Researcher: The target is a DUF6894 domain-containing protein from Caulobacterales, possibly just one domain of it: MRYFFQLSDGHVLTDDEGEVFDNLDSAKVEAARIAGEWLRDNADEFAHEGTLLVEVLDERRAVLATVAVEANAPTGTVH

The starting binder is a nanobody: QVQLQESGGGLVQAGGSLRLSCAASGNTDGTYYMGWYRQAPGKEREFVAAILGGRLTRYADSVKGRFTISRDNAKNTVYLQMNSLKPEDTAVYYCASGDRRYWGQGTQVTVSS

Backbone model:
């Protein structure tokens, strides 16, 4: 199946070509790698924005999964 | 440290095309996210396009549909294909990496009417 990726950090980077993966889990691994590469090169921007999202999309651009990274003030249990 | 070298600039008539290259060498840590910026005389440097890895891209609104950024990871080289050039695209074009910590020397693009 062909998957597409979108990265959001205050600005949106898009993937028009996509890539074929055997399954959604393999596409999620790629999304995690994309998040890591962004953070490595953009730590200052990320510290300023506080949130990074990498979404896995299908051919219809529907979101199948999200990798989220946050640098926020500590909070209690999320509810 | 990483060294960035732009090439491919020049003089072109409006409606024409140019392809810029940015070759990265040295310690290429921090070159996964790379971008093109430009500066016209008397103006501030402005964002043009960026690429993450070889796939995710972002463009300034003024160049969407006309410019395409791409990357050859094997050569550590990023390209900017500029089509349908306009006189207002005239500027020195810079590539940058590492959250804008490293910059090339720039390449002049001049678009005549």
């Amino acid at each position: 199946m062909r998957y597409f990726f979108q990265l959001s950090d205050g600005h949106v980077l898009t993937d028009d070509e996509g890539e074929v993966f055997d399954n959604l889990d393999s596409a999620k691994v790629e999304a995690a790698r994309i998040a890591g590469e962004w953070l490595r090169d953009n730590a200052d921007e990320f510290a300023h924005e506080g949130t990074l999202l990498v979404e896995v999309l299908d051919e219809r651009r529907a979101v199948l999964a999200t990798v989220a990274v946050e640098a926020n003030a500590p909070t209690g249990t999320v509810h | 440290q990483v060294q960035l070298q732009e090439s491919g600039g020049g003089l072109v008539q409006a409606g024409g095309s140019l392809r810029l290259s940015c070759a990265a060498s040295g310690n290429t840590d921090g070159t996964y996210y790379m971008g093109w910026y430009r500066q016209a005389p008397g103006k501030e440097r402005e964002f043009v396009a960026a690429i993450l890895g070889g796939r995710l891209t972002r463009y300034a609104d003024s160049v969407k549909g006309r410019f395409t950024i791409s990357r050859d990871n094997a050569k550590n080289t990023v390209y900017l294909q500029m089509n349908s050039l306009k006189p207002e695209d005239t500027a020195v074009y810079y590539c940058a990496s590492g959250d804008r910590r490293y910059w090339g020397q720039g390449t002049q693009v001049t678009v005549s009417s």

Where do they meet?

Modeller: The site spans the target's strand residues around L13 and D15 and a largely acidic helical stretch from E30 to E45. Numbering runs sequentially along each chain, without an antibody scheme. All structures and changes in binding here are computed from modelled interfaces, not measured.

In the binder's CDR1, Y32 rests against the target's E37, and Y33 against its L13, W38, D41 and N42; both make backbone hydrogen bonds to D41. In CDR2, R55 forms salt bridges with the target's D15, E19 and E30, while T57 pairs backbone to backbone with its T14. In CDR3, R101 forms a salt bridge with the target's D44.

Researcher: What does Y32L+Y33D do to the binder?

Modeller: Predicted binding is reduced. The candidate has no reliable placement, so its contacts are unknown. Both CDR1 rings are gone, and an aspartate seems a poor substitute between the target's hydrophobic L13 and W38 and its acidic D41.

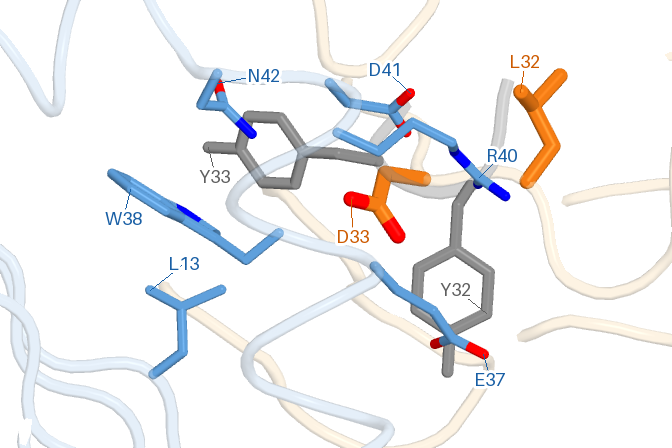
Y32L+Y33D near the target's E37, W38 and D41, with old side chains in gray, new ones in orange and target residues in blue. Here and below, any dashes link polar atoms that lie close in one sampled model; the text counts only contacts that most of the models share.

Researcher: And Y33R+D99R?

Modeller: Again, predicted binding is reduced, and the pose is uncertain. The binder's D99, in CDR3, only grazes the target's D41, N42 and E45 to begin with. Arginines might seem suited to that acidic patch, but probably cannot make up for the lost ring at 33.

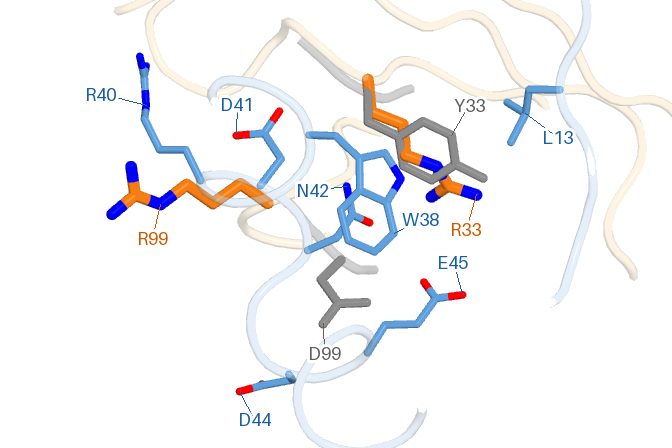
Y33R+D99R with the target's L13, W38, D41 and E45.

Researcher: What about R55Q+D99Y?

Modeller: Predicted binding is sharply reduced, with no dependable pose. Neutral glutamine cannot form the salt bridges that the binder's R55 makes with the target's D15, E19 and E30. That is a plausible cause, though the bulky tyrosine at 99 may contribute.

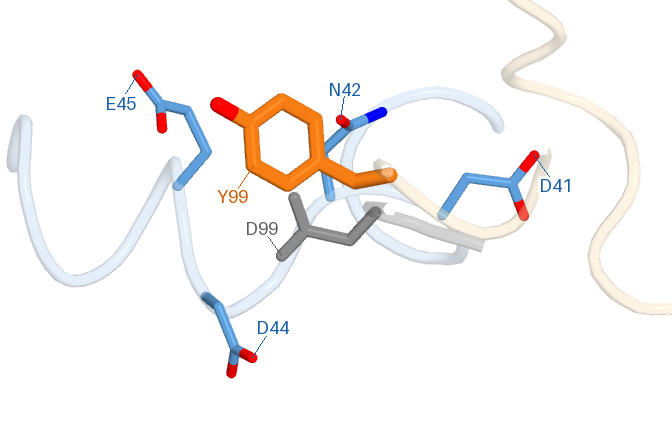
D99Y, with the candidate laid onto the earlier design's pose, beside the target's D41, N42, D44 and E45.

Researcher: How does Y33H+R101Y fare?

Modeller: It has reduced predicted binding and no settled position on the target. Histidine offers a smaller, more polar ring to the target's L13 and W38, and tyrosine lacks the charge to pair with its D44. Either could matter.

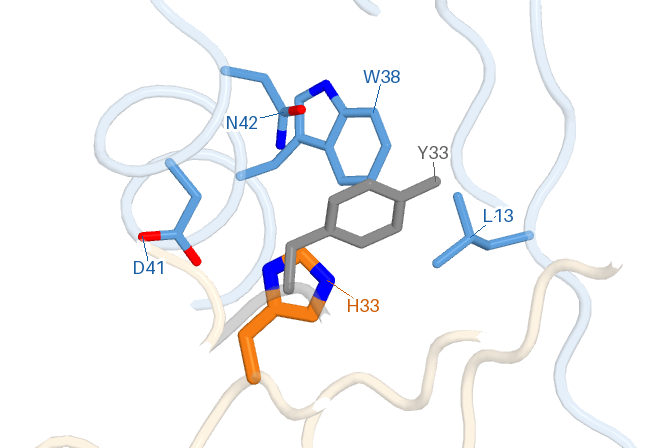
Y33H beside the target's L13, W38, D41 and N42.

Researcher: What happens with R58Y+G98F?

Modeller: Predicted binding is greatly reduced, and the model cannot place the candidate with confidence. The binder's R58 originally hydrogen-bonds to the target's H11 and touches L13, while G98 lies just within reach of the target's D41. Large rings may crowd either spot. The starting design remains the best design so far.

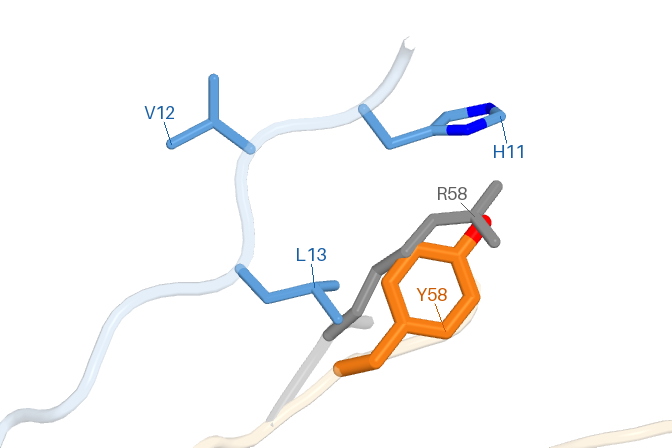
R58Y next to the target's H11, V12 and L13.

Researcher: And Y32Q+D99E?

Modeller: Predicted binding is improved, making this the best design so far. The binder's Q32 loses contact with the target's E37 but keeps the backbone hydrogen bond to D41, so a ring appears unnecessary there. The longer E99 reaches the target's E45, although it also approaches the like-charged D9. These contacts do not clearly explain the gain.

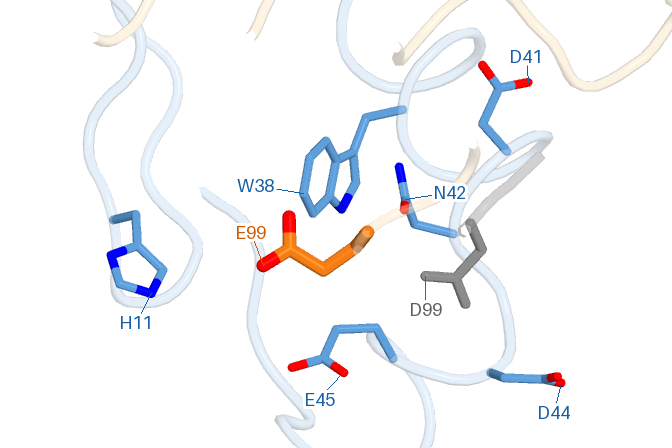
D99E near the target's D41, N42, D44 and E45.

Researcher: What does G30R+R58A do on top of that?

Modeller: This pair gives improved predicted binding and is carried forward. Where glycine only skims the target's D41, the binder's R30 lies against R40 and D41. A58 gives up arginine's contacts with the target's H11 and V12 but still touches L13. The binder's framework residue F47 now meets H11, perhaps using the freed space, while Y33 gains a hydrogen bond to the target's D9 and L56 loses touch with its L7. Neither mutation can be credited alone.

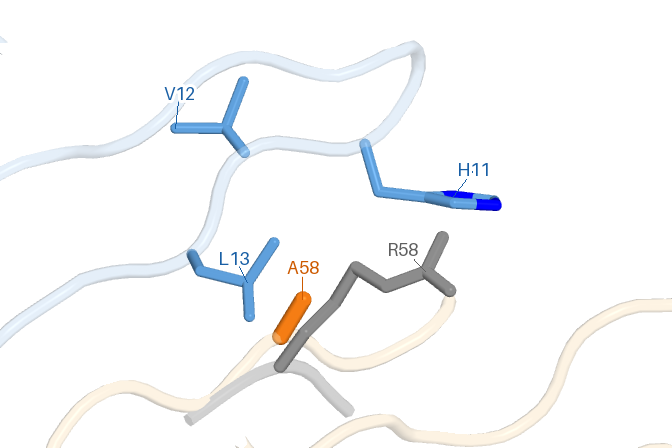
R58A beside the target's H11, V12 and L13.

Researcher: What about T57Y+R100W?

Modeller: Predicted binding is essentially unchanged, so the pair is not kept. The binder's Y57 retains the backbone pairing with the target's T14, which needs no particular side chain, and adds contact with D16. W100 loses arginine's salt bridge to the target's E45 and finds no steady partner. Gains and losses may cancel.

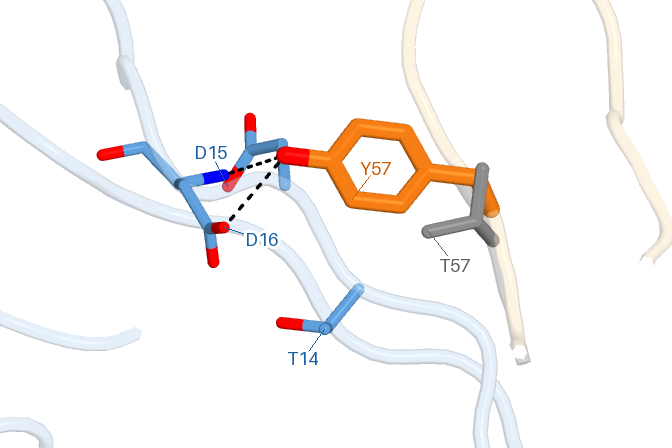
T57Y alongside the target's T14, D15 and D16.

Researcher: And Q32D+Y33F?

Modeller: Here predicted binding is reduced. The binder's D32 gains a salt bridge with the target's R40 but brings negative charge close to E37 and D41. F33 keeps the ring contacts with the target's L13, W38 and D41, yet without the hydroxyl it loses the hydrogen bond to D9. Repulsion, the missing bond or both could be responsible.

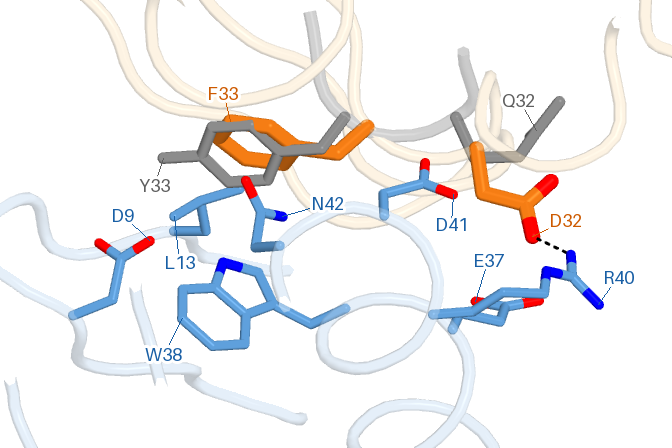
Q32D+Y33F among the target's D9, E37, W38, R40 and D41.

Researcher: How does L56M+E99D compare?

Modeller: Predicted binding is improved, and this becomes the best design so far. In CDR2, the binder's M56 keeps leucine's contacts with the target's L13, D15 and I34 and extends to F5, Q6 and T14. A long, flexible hydrophobic side chain seems to suit this spot between strand and helix. Position 99 returns to aspartate, leaving the target's D9 and E45 for a backbone pairing with D41, though near the acidic D44. Both mutations may help.

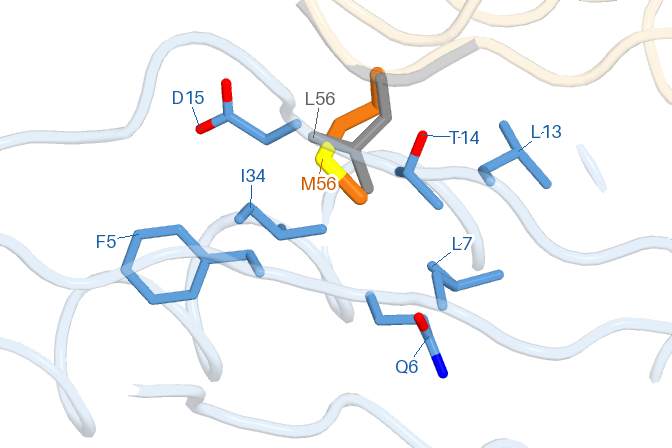
L56M amid the target's F5, Q6, L13, T14 and I34.

Researcher: What comes of D29S+Q32R?

Modeller: The candidate shows improved predicted binding and takes over as the best design so far. The binder's R32 adds a salt bridge with the target's E37 while holding the backbone bond to D41. S29, like the aspartate before it, only brushes the target's R40 and D41, but it removes a negative charge facing an acidic helix. The binder's D99 also trades its backbone pairing with D41 for hydrogen bonds to the target's N42 and A43. Better charge matching may explain the gain.

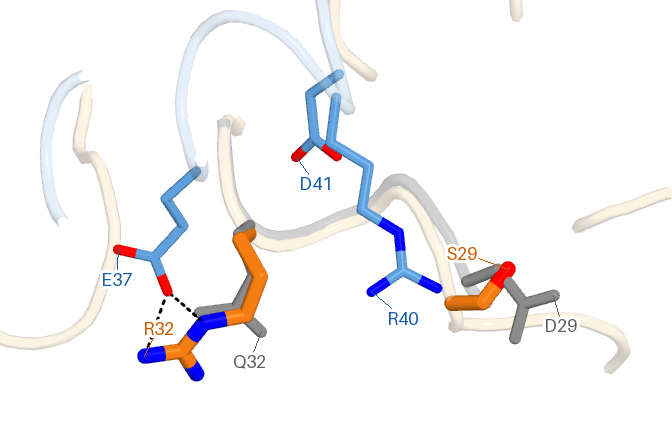
D29S+Q32R near the target's E37, R40 and D41.

Researcher: And M34I+A58R?

Modeller: Predicted binding stays about the same, and neither mutation is kept. The binder's position 34 has no steady target contact with either side chain. R58 regains its hydrogen bond to the target's H11, while F47 loses H11 and Y33 loses the target's L13. It looks like an even trade.

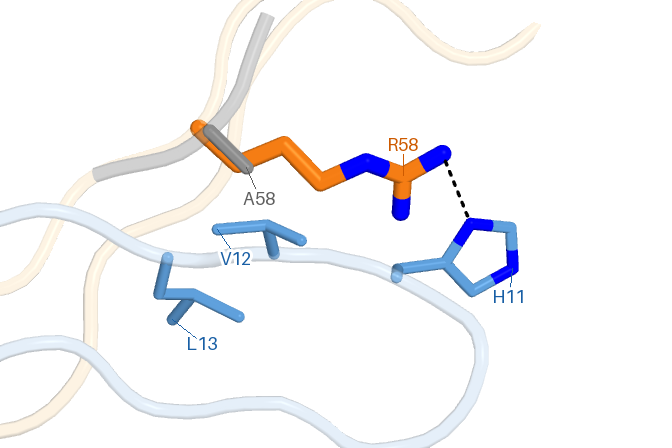
A58R next to the target's H11, V12 and L13.

Researcher: What about R32Q+M34I?

Modeller: It leaves predicted binding roughly unchanged and is not adopted. The binder's Q32 gives up the salt bridge to the target's E37 but keeps the backbone bond to D41, S29 gains a backbone bond to the target's R40, and I34 stays out of contact. The salt bridge therefore seems dispensable, which cautions against crediting it alone for the earlier gain.

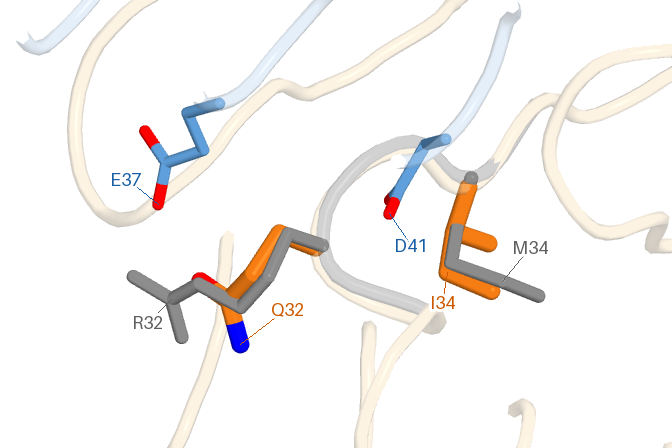
R32Q+M34I with the target's E37 and D41.

Researcher: How about G54N+A58R?

Modeller: Predicted binding is strongly reduced. The binder's R58 again takes the target's H11 from F47, and D99 loses its hold on the target's N42. Neither residue at 54 makes steady target contact. Since A58R is tolerated alongside M34I, suspicion falls on G54N: glycine may permit a CDR2 shape that asparagine disturbs, though the contacts do not establish this.

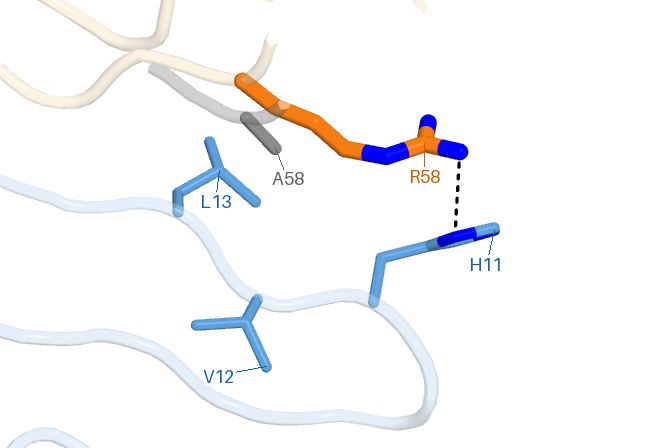
A58R beside the target's H11, V12 and L13.

Researcher: And A58R+R100G?

Modeller: Predicted binding is reduced by a wide margin. The binder's R58 bonds to the target's H11 but no longer touches L13, F47 loses H11, and D99 loses the target's N42. Position 100 has no steady partner before or after in this design. Because tryptophan is tolerated there in an earlier candidate, the trouble may be glycine loosening CDR3.

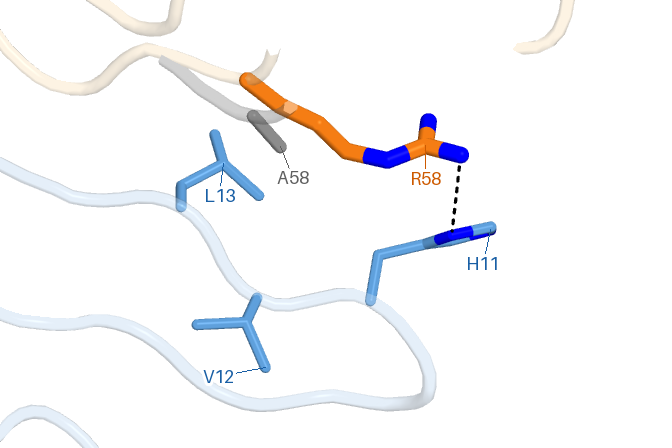
A58R with the target's H11, V12 and L13.

Researcher: What does T31D+Y33R do?

Modeller: The result is heavily reduced predicted binding. The binder's R33 forms a salt bridge with the target's D9, abandoning tyrosine's contacts with L13, W38 and N42 and the backbone bond to D41. Where threonine only skirts the target's D41, D31 pairs with R40 but sits near the negative E37 and D41. The new salt bridges apparently cannot offset the lost ring and added repulsion.

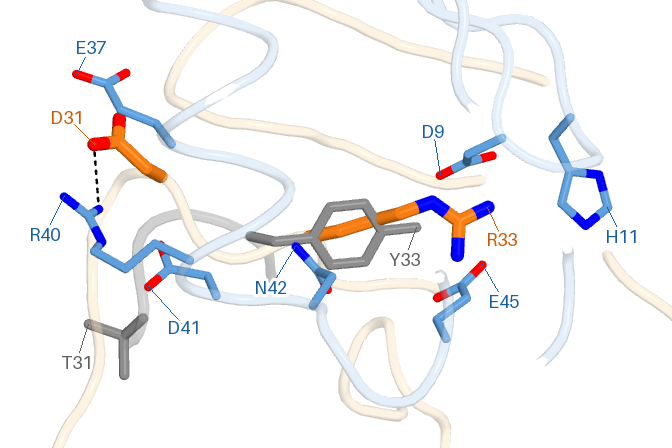
T31D+Y33R near the target's D9, E37, R40 and D41.

Researcher: And G98Q+D99N?

Modeller: Predicted binding is markedly reduced. The binder's D99 hydrogen-bonds to the target's N42 and to the backbone of A43, D44 and E45, whereas N99 keeps only glancing contact. A carboxylate may suit those backbone groups despite the surrounding acids. Q98 hardly reaches the target's N42 and might also distort the loop, so the cause is not isolated.

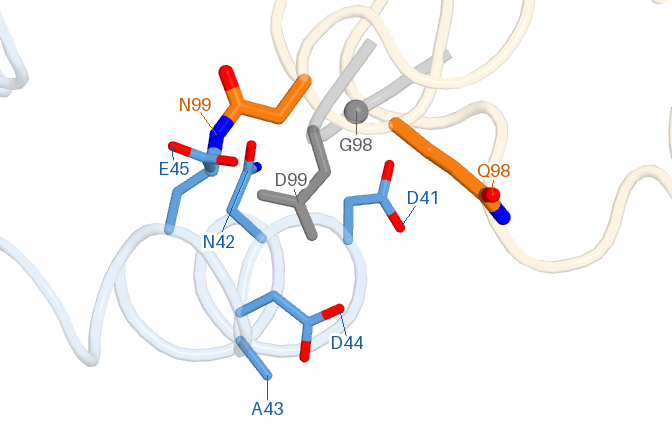
G98Q+D99N beside the target's D41, N42, A43, D44 and E45.

Researcher: Which design is best overall?

Modeller: The one reached with D29S+Q32R. Relative to the start it carries D29S+G30R+Y32R+L56M+R58A, with position 99 back at aspartate. Its predicted binding is greatly improved, and its interface is modelled with confidence: QVQLQESGGGLVQAGGSLRLSCAASGNTSRTRYMGWYRQAPGKEREFVAAILGGRMTAYADSVKGRFTISRDNAKNTVYLQMNSLKPEDTAVYYCASGDRRYWGQGTQVTVSS

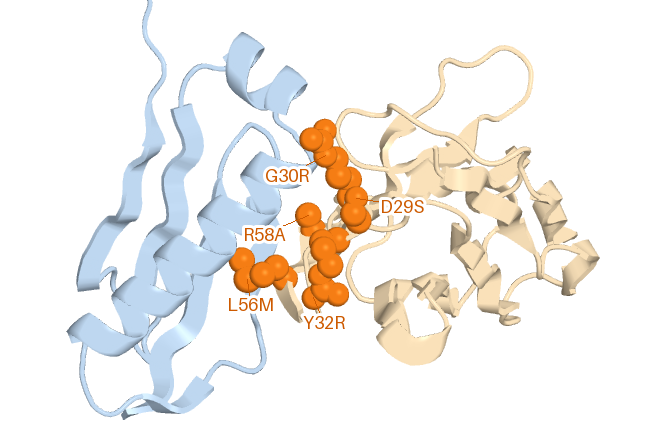
The final complex, with the target in pale blue, the binder in pale orange and side chains that differ from the start as orange spheres.

Researcher: So what does this target want from a binder?

Modeller: The predictions favor hydrophobic contact flanked by well-placed charges, although paired mutations leave individual contributions uncertain. The binder's position 33 wants tyrosine against the target's L13 and W38; every candidate replacing it fares worse. Methionine suits 56, reaching the target's F5 and I34. The binder's R55 and R101 match the target's D15, E19, E30 and D44, and the best design's D99 bonds to the target's backbone from A43 to E45.

The binder's positions 32 and 57 supply backbone bonds and allow varied side chains, with glutamine or arginine serving at 32. Alanine at 58 lets F47 meet the target's H11, though arginine can do about as well.

The predictions argue against aspartate at the binder's 31 to 33, facing the target's E37 and D41, against replacing the glycines at 54 and 98, and against introducing one at 100. A new salt bridge is not enough if it costs the ring contacts or brings like charges together.